User: The target is a zinc/iron-chelating domain-containing protein from Thermoprotei.

Target sequence: MYVKPLCPKNCFKCCLNTEMILAPSDIAKLEALGFSKDEFTYFDGFFWRLRNINGKCVFLNDKGKCTIYRYRPLGCRAYPVIYVEGLGFTFDEECPAINTLTTKDLAIGKELIKKILSEYGIKL

Starting nanobody: QVQLVESGGGLVQPRGSLRLSCAASGFDFSSYLMSWYRQAPGKEREMVSTIFDYGRKTNYSDSVKGRFTISRDNAKNTVYLHMNSLKPEDTAVYYCNAPASDDDPWGQGTQVTVSS

Modelled complex:
Amino acid sequence: MYVKPLCPKNCFKCCLNTEMILAPSDIAKLEALGFSKDEFTYFDGFFWRLRNINGKCVFLNDKGKCTIYRYRPLGCRAYPVIYVEGLGFTFDEECPAINTLTTKDLAIGKELIKKILSEYGIKL
Amino acid sequence: QVQLVESGGGLVQPRGSLRLSCAASGFDFSSYLMSWYRQAPGKEREMVSTIFDYGRKTNYSDSVKGRFTISRDNAKNTVYLHMNSLKPEDTAVYYCNAPASDDDPWGQGTQVTVSS
Repeated sequence: MYVKPLCPKNCFKCCLNTEMILAPSDIAKLEALGFSKDEFTYFDGFFWRLRNINGKCVFLNDKGKCTIYRYRPLGCRAYPVIYVEGLGFTFDEECPAINTLTTKDLAIGKELIKKILSEYGIKL
Repeated sequence: QVQLVESGGGLVQPRGSLRLSCAASGFDFSSYLMSWYRQAPGKEREMVSTIFDYGRKTNYSDSVKGRFTISRDNAKNTVYLHMNSLKPEDTAVYYCNAPASDDDPWGQGTQVTVSS
């Protein structure tokens, strides 16, 4: 289950300076591939988040490819659908492909975000 | 379109060895983690080994660690699984996989049968 934006050719903006929250299940899946938790996460005092190296997601290579794309975190599967406290579910306006999303994409993104938060004991 | 073709399986005696190959096409092979999976009759498909070029990382399931070796040749778009000290419980269909897209197909796999 994943959101399907029509991304520009070679776009990787969503992987630059990411603050993506990682569900516990995302962490377990990537550890099963052989990655150490410390390589790809940091704890912000509340959530585990995806780590950057030199302003780029740790899994983004020099060719602009996500090296583990099919295994990407739930939040990356939901993006550009996001949840903003006080506003609710919306699209990240920094994504150049938000106008290509459908109401089905929004519904899928909501379910993915709810799953992330439910793993932290948060019910929307 | 991602295509993965496994080969090198066969019938082998216990403590024997096999080398599996997976020829890949339709994606930028060198950019991705590659993996081997296996599926025994009546069981779910399980990960066996992964290889990731950055940092020369490899990973193995506990059941094969020390006996199997994964390697890749980026010039040939090929990933290998060298299997040594084979046991009857290694009998399965073996599949390779690449995480290049959300709809990456599984290949037909290659059958490994370890007899007594």

Advisor: All structures and outcomes here are computed, and no binding has been measured.

User: The first round is F52T, numbering sequentially along each chain. The binder's Phe52, in CDR2, packs against the target's Phe35 and Thr67. What happens?

Advisor: The mutant is predicted to bind better and becomes the reference. Thr52 keeps the Phe35 contact, while the binder's Asp53 takes over at Thr67 and its Asp104 gains a salt bridge with the target's Arg70. The smaller side chain may let the loops settle more comfortably.

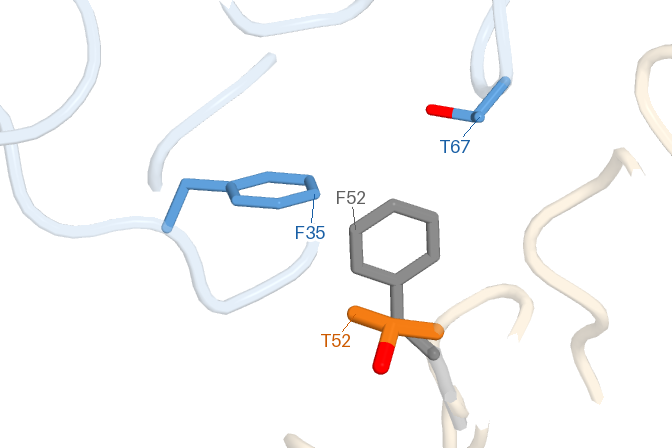
F52T beside the target's Phe35 and Thr67, with the old side chain gray, the new one orange and target residues blue. Each close-up shows one of several predicted models, with close polar atoms joined by dashes; some don't hold up in repeat predictions, and the text doesn't count them.

User: What about Y54Q? Tyr54, also in CDR2, has no consistent contact with the target.

Advisor: Predicted binding improves, so Gln54 joins Thr52 in the reference. The glutamine makes no lasting contact either, which leaves the gain unexplained.

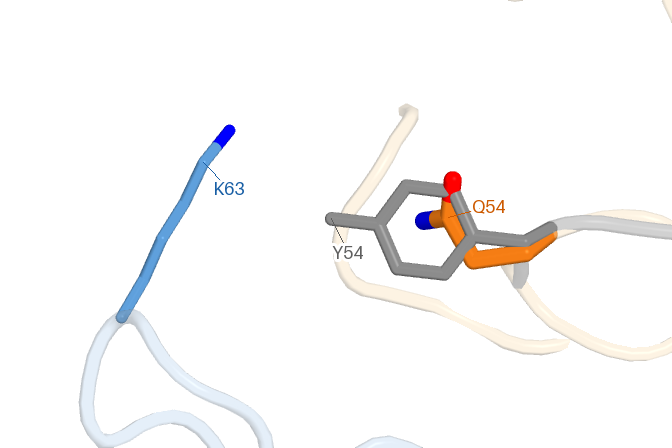
Y54Q, shown with the target's Lys63.

User: Next is P99Y in CDR3. Pro99 rests against the target's Ile68, Arg70 and Tyr71, and its backbone hydrogen-bonds with the backbone of Tyr69 and Arg70.

Advisor: This is predicted to bind far worse. Tyr99 still touches Arg70 and Tyr71, but the Ile68 contact and the backbone hydrogen bonds are gone. Proline's compact, rigid ring probably holds CDR3 in the shape that this pairing needs.

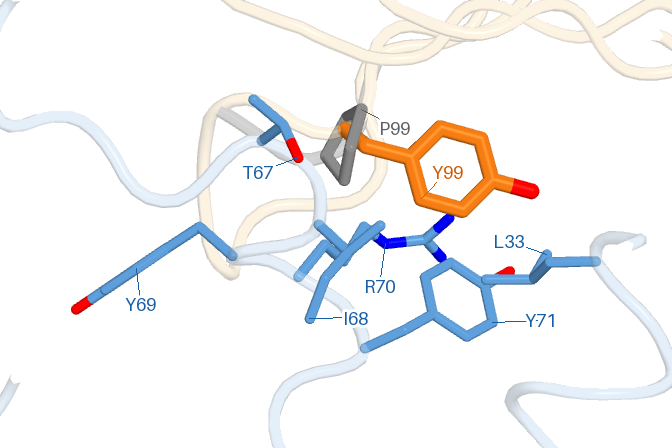
P99Y against the target's Leu33 and the stretch from Thr67 to Tyr71.

User: And P99L, replacing that same proline against Ile68 to Tyr71?

Advisor: Again the predicted binding is much worse, and Pro99 stays. Leu99 touches only Arg70 and also lacks the backbone pairing. Since an aromatic and an aliphatic replacement both lose it, proline's geometry seems to matter more than hydrophobicity.

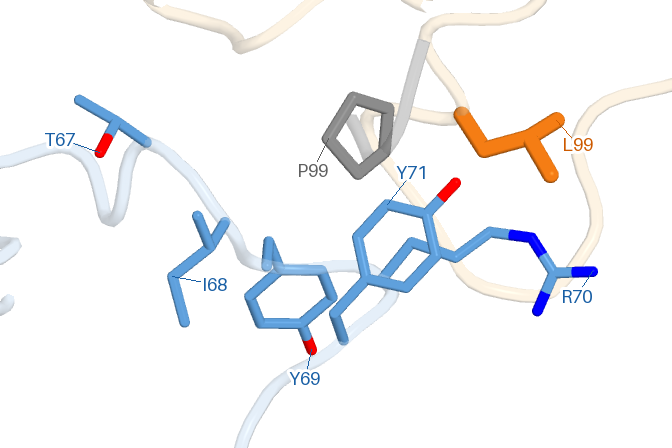
P99L beside target residues Thr67 to Tyr71.

User: How does Y32R with D102L fare? Tyr32, in CDR1, lies against the target's Cys66 and Thr67. Asp102, in CDR3, touches the target's Tyr2 and forms salt bridges with Arg72 and Arg77.

Advisor: The pair is predicted to bind far worse and is dropped. No reliable bound arrangement emerges, so there are no new contacts to read. Leucine cannot form those salt bridges, and arginine adds positive charge near a lysine-rich target loop, but this round cannot separate their effects.

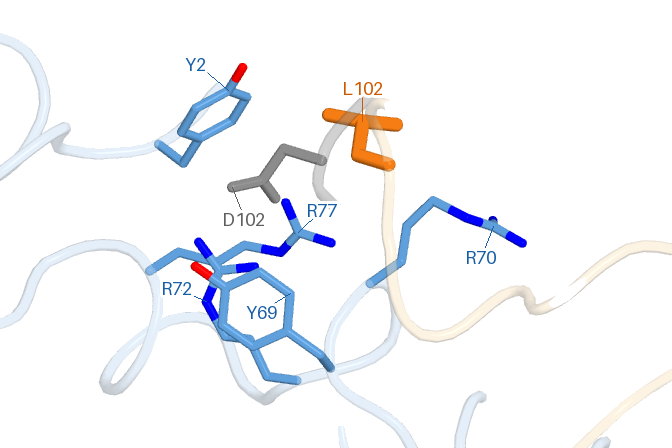
D102L laid onto the earlier design's pose, near the target's Tyr2, Arg70, Arg72 and Arg77.

User: What if D102F alone replaces that aspartate next to Tyr2, Arg72 and Arg77?

Advisor: Binding is predicted to be much worse, so Asp102 remains. Phe102 packs against Tyr2, Arg70 and Arg77, but has no charge to offer the arginines. Packing apparently cannot substitute for a carboxylate here, which also fits the previous round.

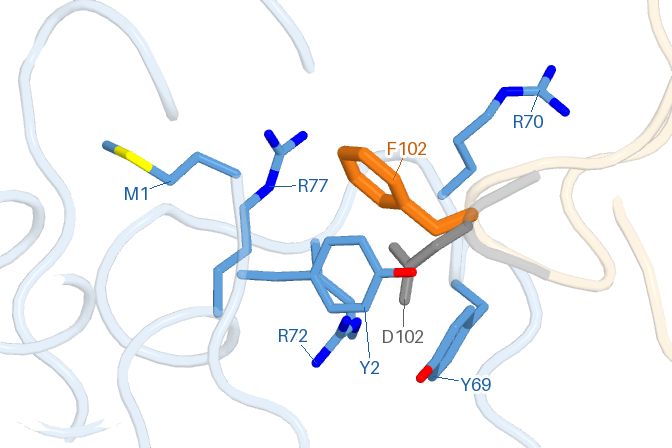
D102F among the target's Tyr2, Arg70, Arg72 and Arg77.

User: Now D53Y, in CDR2, where Asp53 sits against the target's Thr67?

Advisor: The prediction is for worse binding, and the reference is unchanged. Tyr53 keeps Thr67 and also reaches the target's Asn61, so the contacts don't explain the decline. The ring may be too bulky, or the negative charge may be useful near the target's lysines.

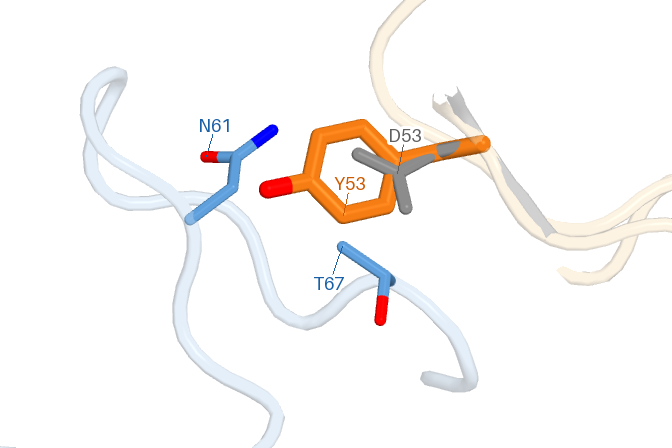
D53Y with the target's Asn61 and Thr67.

User: What does L33F do? The binder's Leu33, in CDR1, packs against the target's Phe35 and Ile68, with a backbone-to-backbone hydrogen bond to Thr67.

Advisor: It is predicted to bind worse and is not kept. Phe33 preserves those contacts and adds the target's own Leu33, but the binder's Thr50 stops packing against that residue. The larger ring probably crowds its neighbors in a hydrophobic patch that leucine already fits.

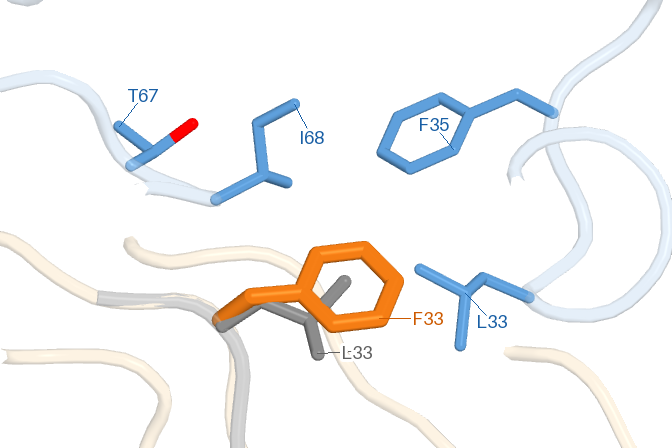
L33F beside the target's Leu33, Phe35, Thr67 and Ile68.

User: Then S31D, also in CDR1. Ser31 hydrogen-bonds to the target's Asn61 and touches Lys65.

Advisor: Predicted binding is about the same, so serine stays. Asp31 retains those interactions and adds a salt bridge with the target's Lys63, while the binder's Tyr32 loses contact with Cys66. The changes may offset each other, and the bridge may add little because the binder's Asp28 already pairs with Lys63.

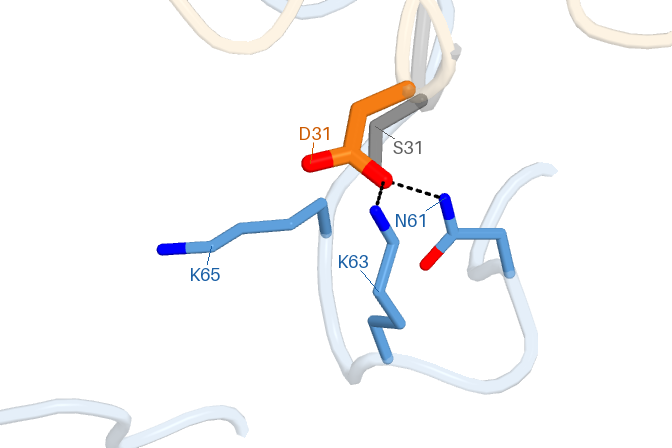
S31D with the target's Asn61, Lys63 and Lys65.

User: How about D103K? Asp103, in CDR3, only grazes the target's Tyr2.

Advisor: There is essentially no change in predicted binding, and the mutation is not carried forward. Lys103 finds no regular partner, although the binder's framework Met47 picks up the target's Tyr71. Tolerating a charge reversal suggests that this side chain contributes little, unlike neighboring Asp102.

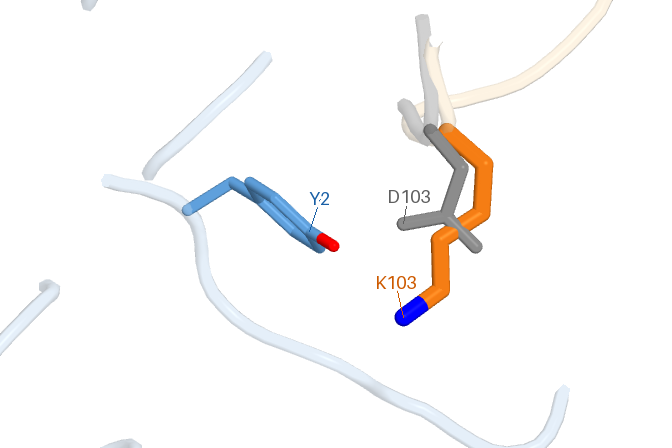
D103K near the target's Tyr2.

User: This round combines S30D and P105Y. Ser30, in CDR1, hydrogen-bonds to the target's Lys63, while Pro105, in CDR3, has no persistent target contact.

Advisor: Together they are predicted to bind better, and both enter the reference. Asp30 forms a salt bridge with Lys63. Tyr105 stays clear of the target, but the binder's Asp103 gains a backbone hydrogen bond to Arg70. Better charge pairing could help, as could a CDR3 freed from this proline, and neither mutation can take the credit alone.

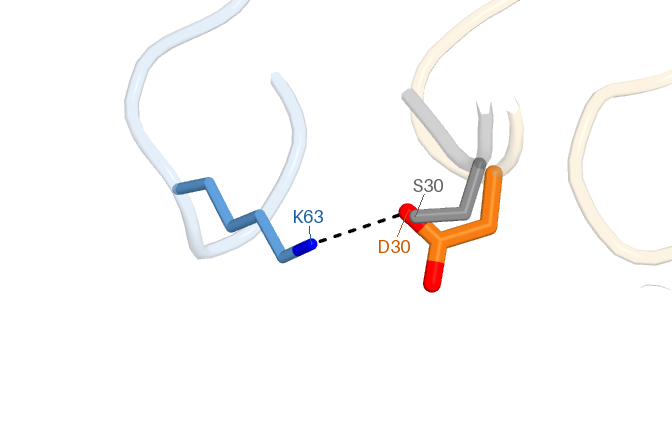
S30D next to the target's Lys63.

User: What about Y32F, where the binder's tyrosine packs against the target's Cys66 and Thr67?

Advisor: Predicted binding holds about level, and Tyr32 is retained. Phe32 makes the same contacts, which suggests that the ring does the packing and the hydroxyl is dispensable.

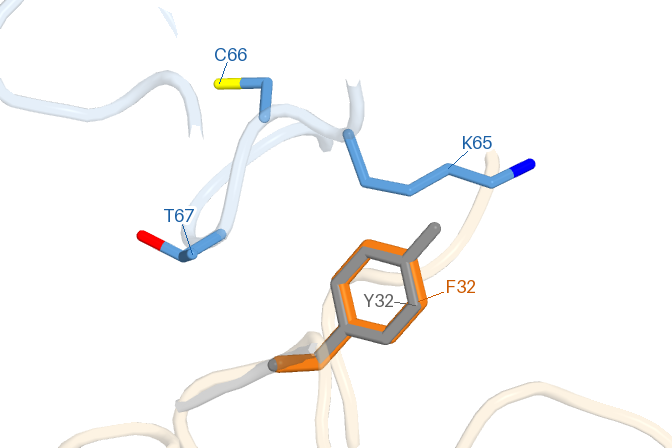
Y32F alongside the target's Lys65, Cys66 and Thr67.

User: Consider S31N with K57S. Ser31 has its hydrogen bond to the target's Asn61 and its contact with Lys65. Lys57, in CDR2, forms a salt bridge with the target's Glu39.

Advisor: This combination is predicted to bind far worse and is set aside. Its position on the target is too uncertain to assign contacts. Ser57 cannot supply the salt bridge, and the similarly sized aspartate was tolerated at 31, so losing the lysine is a plausible cause. Asn31 could still contribute.

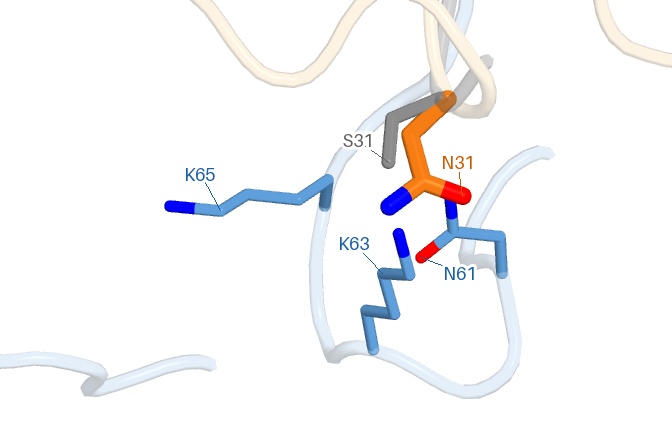
S31N laid onto the earlier design's pose, with the target's Asn61, Lys63 and Lys65.

User: And S31G by itself, at that same serine facing Asn61 and Lys65?

Advisor: A large drop in binding is predicted, so Ser31 stays. The model finds no dependable placement for the nanobody. Glycine has no side chain to bond with Asn61, as serine and aspartate both do, and it may also loosen CDR1.

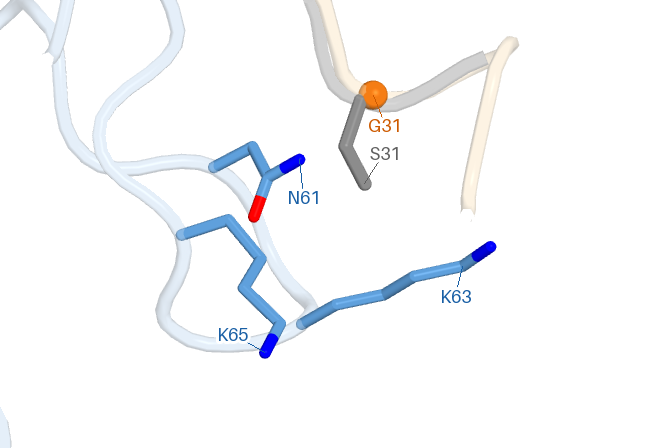
S31G laid onto the earlier design's pose, near the target's Asn61, Lys63 and Lys65.

User: What happens with S35R? The binder's Ser35, at the end of CDR1, just brushes the target's Tyr71.

Advisor: It is predicted to bind far worse and is rejected. No well-defined complex forms in the model. Ser35 lies amid the binder residues that meet the target's Leu33 and Tyr71, so there may be no room for a long, charged side chain. A light contact does not necessarily mean free space.

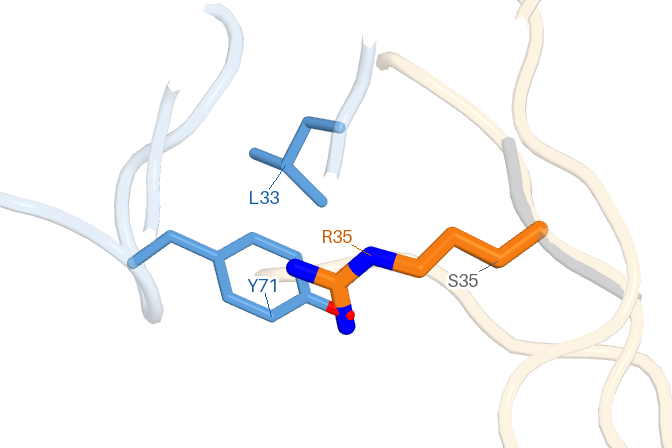
S35R laid onto the earlier design's pose, by the target's Leu33 and Tyr71.

User: Now L33F comes with S101D. In this reference, the binder's Leu33 packs against the target's Leu33, Phe35 and Ile68 and pairs with Thr67 through the backbone. Ser101, in CDR3, has a backbone hydrogen bond to the target's Arg70.

Advisor: The predicted result is much worse binding, and neither is kept. Phe33 trades Phe35 for the target's Tyr71, keeping its other contacts, and the binder's Thr52 loses Phe35 too. Asp101 preserves the backbone bond but gains no salt bridge. Crowding by phenylalanine would fit its earlier result, though the reference has changed since then and Asp101's share is unclear.

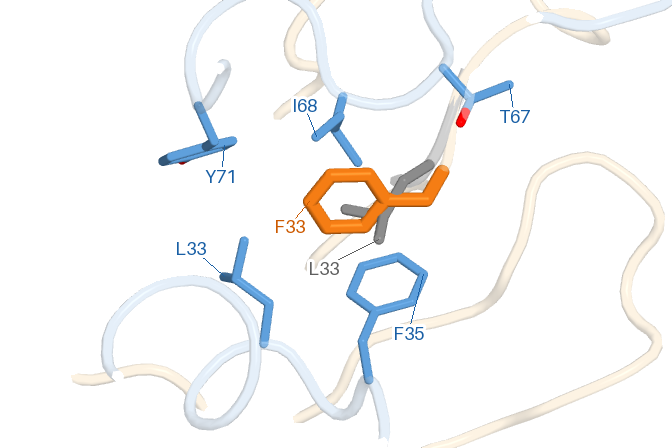
L33F with the target's Leu33, Phe35, Thr67, Ile68 and Tyr71.

User: What of Y32V with K57R? The binder's Tyr32 lies against the target's Cys66 and Thr67, and Lys57 pairs with the target's Glu39.

Advisor: These are predicted to bind far worse, leaving the reference as it is. The binding arrangement is again unresolved. Valine removes the ring that tyrosine and phenylalanine share, while arginine keeps the charge at 57 but alters its reach and shape. Either could be responsible.

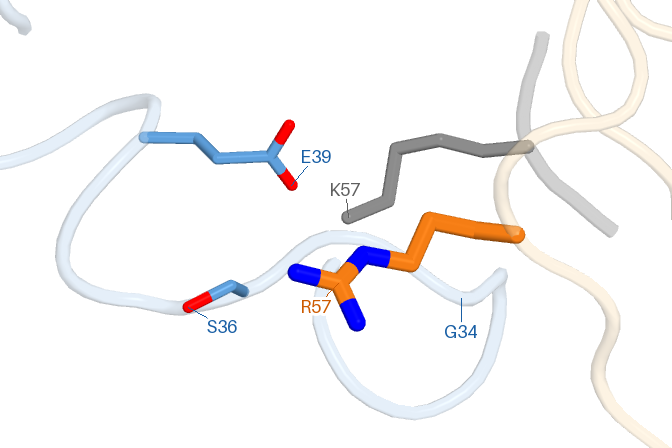
K57R laid onto the earlier design's pose, near the target's Gly34, Ser36 and Glu39.

User: Which design comes out best, and what does this target want from a binder?

Advisor: The best carries S30D, F52T, Y54Q and P105Y. It is predicted to bind far better than the starting nanobody, with a confidently modelled interface.

Final sequence: QVQLVESGGGLVQPRGSLRLSCAASGFDFDSYLMSWYRQAPGKEREMVSTITDQGRKTNYSDSVKGRFTISRDNAKNTVYLHMNSLKPEDTAVYYCNAPASDDDYWGQGTQVTVSS

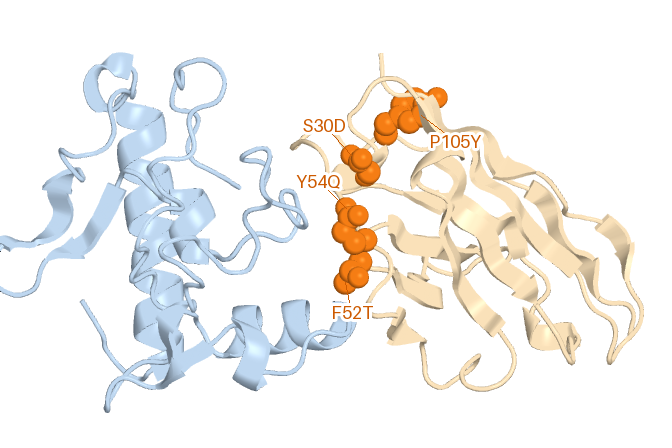
The whole final complex, with the target pale blue, the binder pale orange and the side chains that differ from the start as orange spheres.

The predictions favor a snug core with backbone pairing. Proline at binder position 99 pairs with the target's Tyr69 and Arg70, and leucine at 33 pairs with Thr67 while packing against the target's Leu33, Phe35 and Ile68. Nearby, they favor small side chains at 35, 52 and 53, and either tyrosine or phenylalanine at 32. The binder's Tyr37, Met47, Thr50 and Asn59 also support the modelled interface, but are untested.

Around that core, they favor well-placed polar and charged groups. Asp102 pairs with the target's Arg72, Asp104 with Arg70, and Asp28 and Asp30 with Lys63, while serine or aspartate at 31 bonds to Asn61. Lys57 meets the target's Glu39 and seems worth keeping, although it is only ever changed alongside another residue. Gln54 and Tyr105 belong to the favored design without steadily touching the target.

The predictions argue against replacing Pro99, adding bulk at 33, 35 or 53, putting glycine at 31, or exchanging Asp102's charge for a hydrophobic side chain.